The surface that this nanobody covers on its target, a cystatin domain-containing protein from Cyprinoidei, is a largely hydrophobic stretch of β-sheet, bordered by the edge of a helix and by loops carrying both charged and nonpolar side chains. All structures and binding effects described here are computed, and none is measured.

Target sequence: MTEVAGVCGVVAWTKVKPVTLEVIKICIEVRPQIEKMKEDNWKIYIPVVYSQIVKGMNYVVKVLVDEHGDGVCVHAMIKLPCNGGELSVTGIQFHKKFDDPLIHF

Starting nanobody: QLQLVESGGGLVQAGGSLRLSCTASGSVFSMGWFRQGPGKEREFVAYISLSTGSIYYADSVKGRFTISRDNAKNTLYLQMNSLKSEDTAVYYCAAFGENGDVAGVWGKGTRVTVSS

Modelled complex:
């Protein structure tokens, strides 16, 4: 059976949920990618909530960071390719408020 | 929907202590404290994830502030010791609840003034 590249399955996204230890590990693993995209490093990096494709390896996460004012969070899209490759950040929204809704993009 | 009510703010001398409280109106899975000093932007103070038990502090308050929770009262505490004038701020409670909310919630804040 041959997998189609970049497509693991299409299901609904879960409700926004509190991070688990597994999701925290994912966020830590991709931290260097996110900080490279920002071109800076945070002192505070706290995964708080996430949503994922049901039975899938696509995630949207909210991470609390050491930004100030209204932009204390980032929202990131994270993907694990179907063939078991490296986790990658496929999109990021900087300067999100704590009370901005977490919606996949 | 989820509402947060802070209390415990006041005037205190430098070196003193104060305990802030935040009571949530519904189920929460993480809570924390932020603050906004005069002429400053809101900044992180402390956070607790109830789902994992993880506790986080800003470097500026480590060793002086302690976050804790009374689950029976649905209340978050911030014990603030060895207070400094730079701790003067409005302290805000923040939380995520389990009611399907896609967004975090802020309290209205409680004022702490540390006089030198």

Numbering runs sequentially along each chain and follows no antibody scheme. Every edit is in the binder, and each mutant is made from and compared with the current lead, initially the starting nanobody.

Problem: Binder Tyr47 rests on target Ile46, Val48, Leu64 and Phe98, and binder Ala103 on target Asp99 and Pro101. What does p.Tyr47Thr/p.Ala103Pro do?

Solution: The pair is predicted to be very harmful, and the mutant cannot be placed reliably on the target. Threonine probably leaves the hydrophobic patch uncovered and proline may distort the backbone, but their effects cannot be separated.

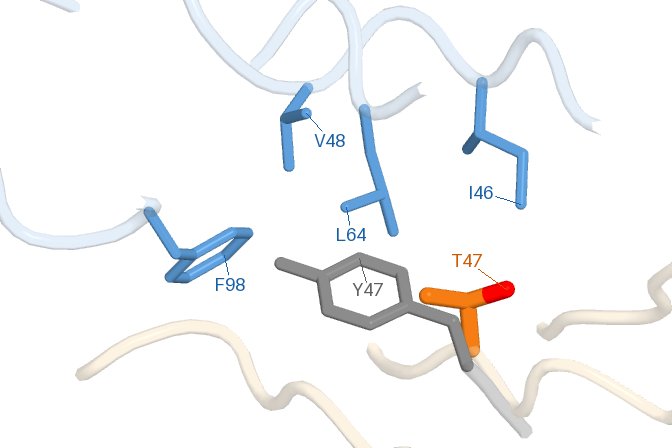
The p.Tyr47Thr edit beside target Ile46, Val48, Leu64 and Phe98, with the old side chain gray, the new one orange and target residues blue. Only one of the repeated predictions is pictured each time, with dashes for its possible hydrogen bonds; the text goes by what most predictions agree on, which may be fewer bonds.

Problem: Binder Ser49 has no consistent partner on the target. Does p.Ser49Ile matter?

Solution: It is predicted to improve binding greatly, and this mutant becomes the current lead. The isoleucine reaches target Ile46, although binder Thr52 loses target Thr20. Burying nonpolar surface that serine cannot cover is the likely benefit.

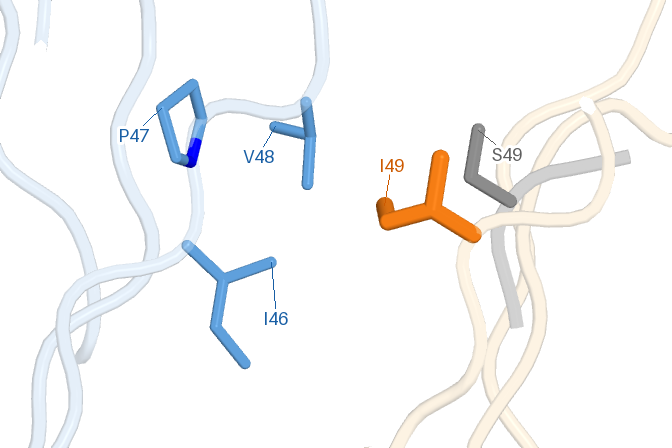
The p.Ser49Ile edit with target Ile46, Pro47 and Val48.

Problem: Binder Ile49 now leans on target Ile46. What if p.Ile49Leu moves the side chain's branch?

Solution: The predicted effect is about neutral, so isoleucine stays. Leucine touches target Ile46 and Val48, suggesting that either shape covers this part of the sheet adequately.

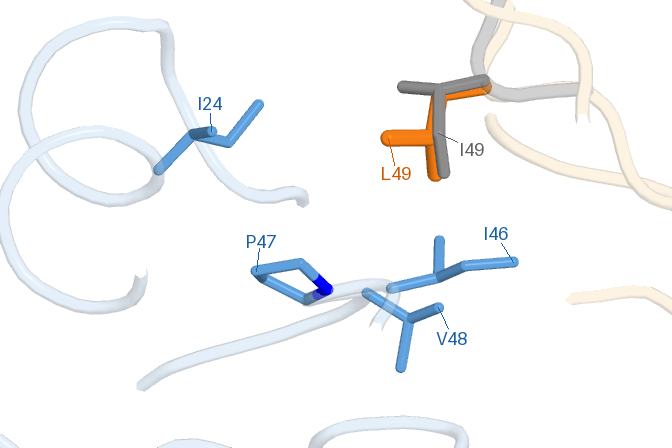
The p.Ile49Leu edit among target Ile24, Ile46, Pro47 and Val48.

Problem: Binder Phe29 lies against Pro18 in a target loop. How does p.Phe29Leu fare?

Solution: It is expected to reduce affinity sharply. Yet leucine still meets Pro18, binder Ser51 and Val102 gain contact with target Pro18 and Pro101 respectively, and binder Gly104 gains a backbone hydrogen bond to target Phe98. These contacts do not explain the loss, though an aromatic face may suit proline better than a branched chain does.

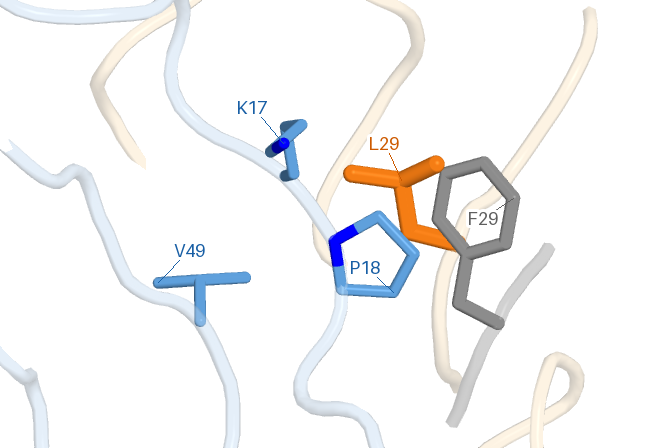
The p.Phe29Leu edit with target Lys17, Pro18 and Val49.

Problem: What happens when p.Ile49Met replaces the isoleucine touching target Ile46 with a longer, flexible chain?

Solution: The edit is predicted to be harmless but no gain, and is not kept. Methionine spans target Ile46 and Val48, and binder Phe29 reaches target Val49, while binder Glu41 loses its hydrogen bond to the target Gly69 backbone. Hydrophobic character seems to matter more here than exact shape.

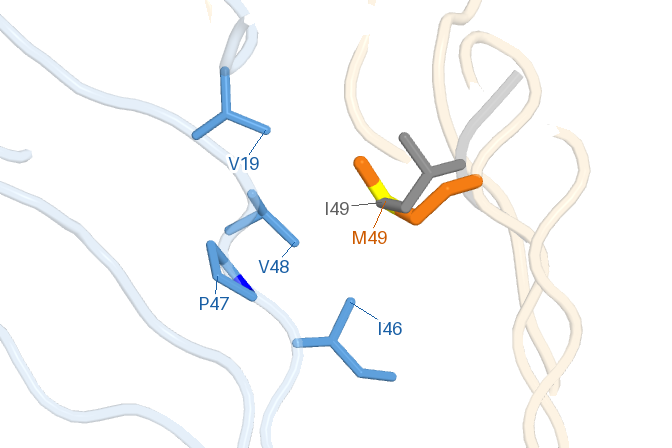
The p.Ile49Met edit near target Val19, Ile46, Pro47 and Val48.

Problem: Binder Phe29 touches target Pro18, while binder Phe96 sits among target Val48, Val49, Lys62 and Phe98. What follows from p.Phe29Leu/p.Phe96His?

Solution: The combination is computed to be highly unfavorable. The binder shifts, its Glu41 leaves target Gly69, the leucine has no stable partner, and the histidine only grazes target Lys43, Tyr45 and Ile46. A polar ring may suit the hydrophobic site poorly, but the leucine edit alone already brings a large predicted loss.

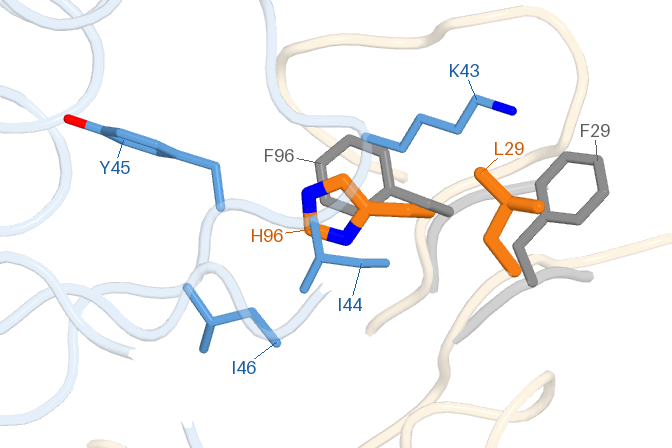
The p.Phe29Leu/p.Phe96His edits near target Lys43, Ile44, Tyr45 and Ile46, with the earlier binder overlaid on the mutant's pose.

Problem: Binder Phe29 contacts target Pro18, and binder Thr52 contacts Leu21 of the target helix. What should we expect of p.Phe29Lys/p.Thr52Leu?

Solution: The predicted effect is strongly negative, and no dependable bound arrangement emerges. Trading the ring for a charge is a plausible cause, although the bulkier leucine may contribute.

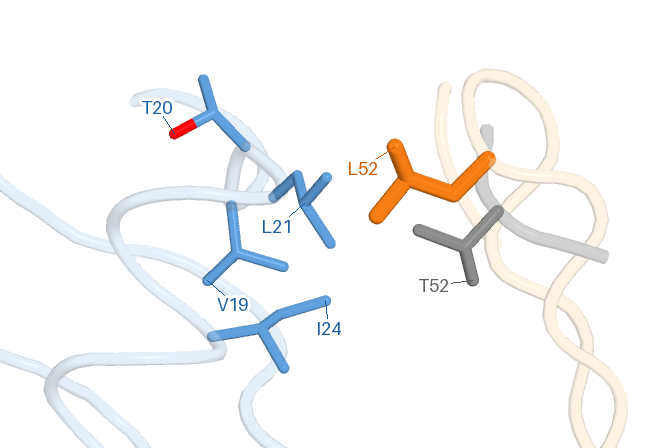
The p.Thr52Leu edit with target Val19, Thr20, Leu21 and Ile24.

Problem: How does p.Phe29Ile, with its β-branched chain, compare with the ring lying on target Pro18?

Solution: It is predicted to impair binding, though less severely than leucine. Isoleucine also keeps the Pro18 contact, so merely touching the proline appears insufficient to replace phenylalanine.

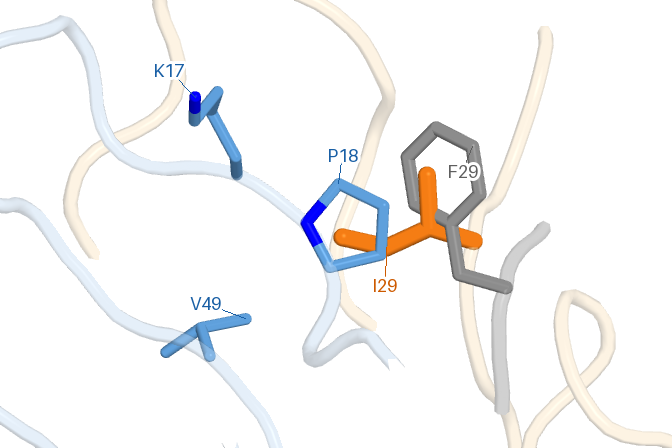
The p.Phe29Ile edit beside target Lys17, Pro18 and Val49.

Problem: In the current lead, binder Ser51 only brushes target Val19. What comes of p.Ser51Arg?

Solution: A large reduction in affinity is expected. Arginine makes no firmer contact, and the binder moves, losing its Glu41 hydrogen bond to target Gly69 and its Tyr47 contact with target Val48. A long, charged chain probably fits poorly beside this loop.

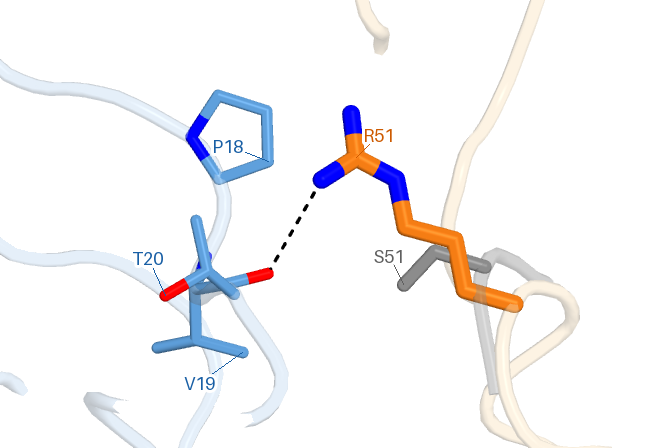
The p.Ser51Arg edit with target Pro18, Val19 and Thr20.

Problem: Suppose p.Phe29Asp puts a short acid where the ring meets target Pro18. What is the effect?

Solution: This edit is predicted to be severely harmful. Aspartate finds no lasting contact, and as the binder repositions, its Glu41 leaves target His68 and Gly69 and its Tyr47 leaves target Leu64. A carboxylate likely prefers water to the nonpolar proline ring.

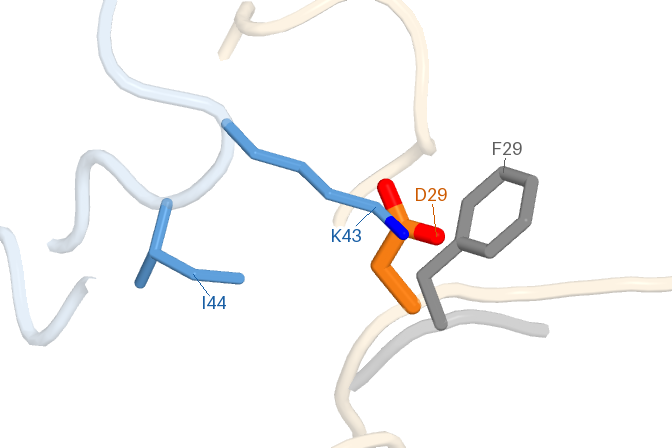
The p.Phe29Asp edit near target Lys43 and Ile44, with the earlier binder overlaid on the mutant's pose.

Problem: Binder Tyr47 covers target Ile46, Val48, Leu64 and Phe98, and binder Val102 touches target Val16. How does p.Tyr47Trp/p.Val102Gly fare?

Solution: The pair is predicted to be helpful, and both edits join Ile49 in the current lead. Tryptophan covers the same residues, while the glycine backbone hydrogen-bonds to target Lys62. Binder Phe29, Ile49 and Ser51 gain contact with target Lys17, Val19 and Pro18 respectively, although binder Glu41 stops pressing against target Gly69. The broader ring, the freer backbone or both could be responsible.

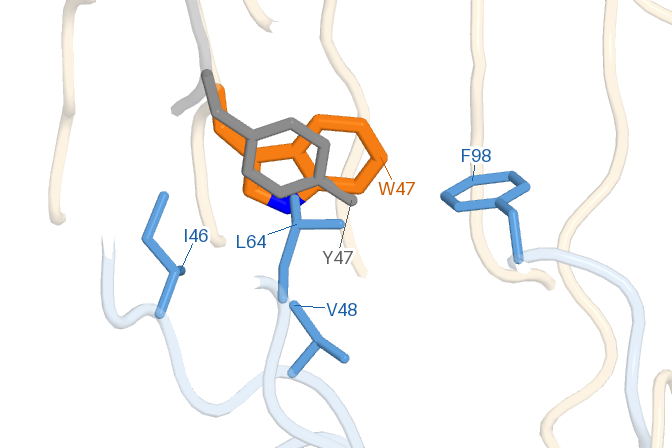
The p.Tyr47Trp edit over target Ile46, Val48, Leu64 and Phe98.

Problem: Binder Ile49 now touches target Val19, and binder Phe96 meets target Val48, Val49, Lys62 and Phe98. What does p.Ile49Val/p.Phe96Tyr change?

Solution: Predicted binding hardly changes, and the current lead stands. Valine only skims target Val19, Ile46 and Pro47. Tyrosine keeps the ring's contacts and adds hydrogen bonds to target Lys62 and the Phe98 backbone. These may just repay the hydroxyl's lost water, or the edits may offset each other.

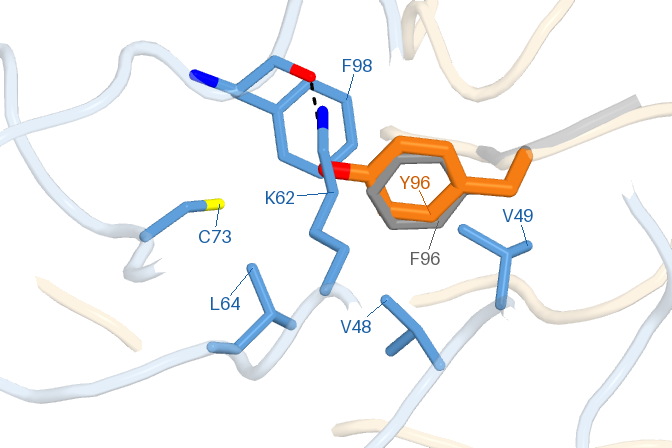
The p.Phe96Tyr edit among target Val48, Val49, Lys62 and Phe98.

Problem: Binder Gly104 shares a backbone hydrogen bond with target Phe98, which binder Val105 scarcely reaches. What does p.Gly104Glu/p.Val105Ile do?

Solution: It is computed to be very unfavorable, leaving the binder's placement uncertain. A side chain replacing glycine may obstruct the backbone pairing, although this mutant does not isolate that edit.

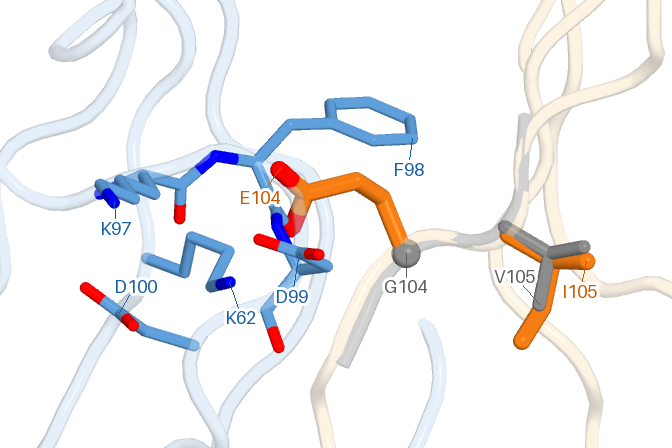
The p.Gly104Glu/p.Val105Ile edits near target Lys62, Phe98 and Asp99, with the mutant overlaid on the earlier pose.

Problem: Binder Thr52 rests on target Thr20 and Leu21, and binder Val105 lightly touches target Phe98. Does p.Thr52Val/p.Val105Ser make a difference?

Solution: The pair is computed to be roughly neutral and is not carried forward. The new valine additionally reaches target Ile24, while the serine remains marginal to Phe98. Both positions seem to tolerate modest changes in polarity.

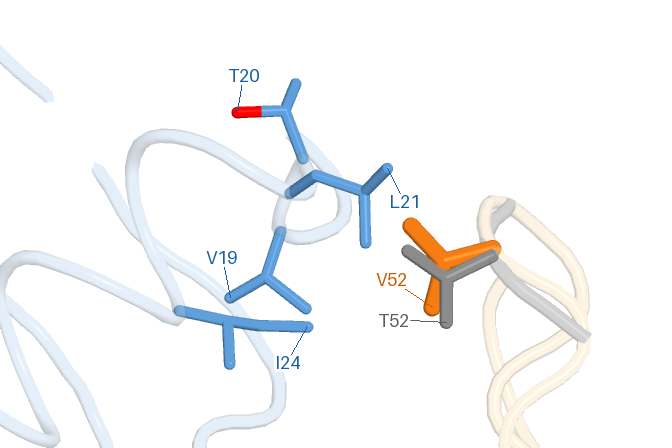
The p.Thr52Val edit with target Val19, Thr20, Leu21 and Ile24.

Problem: What if p.Gly104Phe adds a ring to the residue whose backbone pairs with target Phe98?

Solution: The edit is predicted to impair binding greatly, and no trustworthy complex results. With nothing else changed, this suggests that the position needs glycine's small size or backbone freedom.

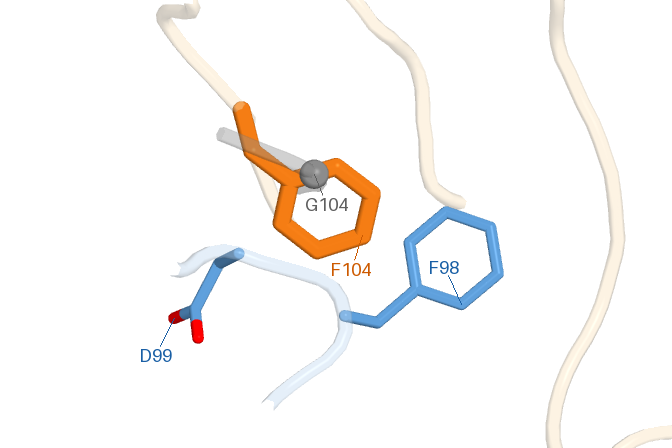
The p.Gly104Phe edit beside target Phe98 and Asp99.

Problem: Binder Glu98 grazes target Val16, and the backbone of binder Gly102 bonds to target Lys62. What follows from p.Glu98Lys/p.Gly102Glu?

Solution: The predicted effect is large and negative. The lysine just brushes target Pro18, and the new glutamate lies on target Val16 without the Lys62 bond. Binder Phe29 trades target Lys17 for Val19, and binder Trp47 and Ile49 lose target Val48 and Val19 respectively. Binder Asp59 gains a salt bridge to target Lys43, and binder Glu41 settles against target Gly69. A charge against nonpolar Val16 may be costly, but neither edit is tested alone.

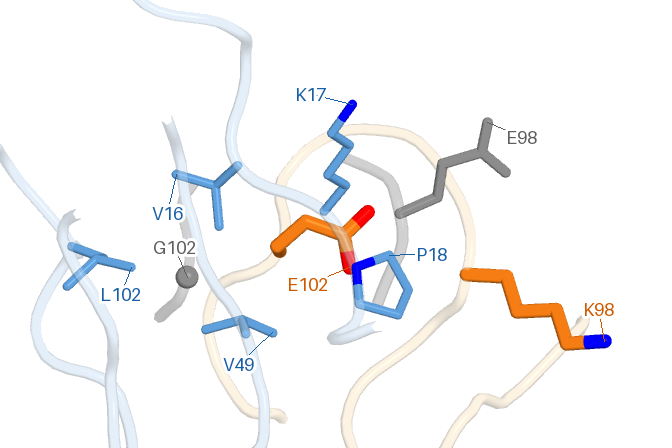
The p.Glu98Lys/p.Gly102Glu edits near target Val16, Lys17, Pro18, Val49 and Leu102.

Problem: Binder Tyr56 leans on target Ile46, and binder Asp101 pairs its backbone with target Leu102. How does p.Tyr56Phe/p.Asp101Glu fare?

Solution: It is expected to leave affinity about the same, so the current lead is retained. Both interactions persist, presumably because they depend on a ring and a backbone that the edits preserve.

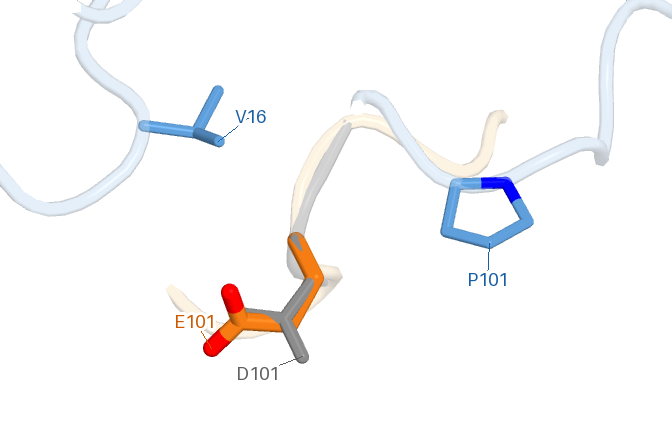
The p.Asp101Glu edit with target Val16 and Pro101.

The best design overall is p.Tyr47Trp/p.Ser49Ile/p.Val102Gly, which is predicted to bind far better than the start and has a confidently modelled interface.

Final nanobody: QLQLVESGGGLVQAGGSLRLSCTASGSVFSMGWFRQGPGKEREFVAWIILSTGSIYYADSVKGRFTISRDNAKNTLYLQMNSLKSEDTAVYYCAAFGENGDGAGVWGKGTRVTVSS

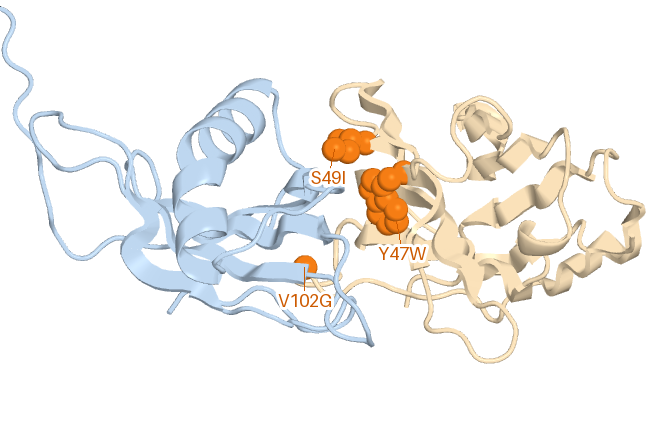
The whole final complex, with the target pale blue, the binder pale orange and side chains that differ from the start as orange spheres.

What, then, does this target want? The predictions favor aromatic cover for target Ile46, Val48, Val49, Leu64 and Phe98, supplied by binder Trp47 and by phenylalanine or tyrosine at binder position 96. They favor a hydrophobic chain at binder position 49, where isoleucine, leucine and methionine perform alike, and binder Phe29 against target Pro18. Backbone hydrogen bonds from binder positions 101, 102 and 104 to target Leu102, Lys62 and Phe98 complete the pattern, with glycine preferred at 104 and the benefit of Gly102 seen only together with Trp47.

Conservative edits at binder positions 52, 56 and 101 appear tolerated. The predictions argue against aliphatic or charged replacements for binder Phe29, arginine at 51 and bulk at 104. With less certainty, because they come in paired edits, they also disfavor Thr47, His96, Glu102 and Pro103 in the binder.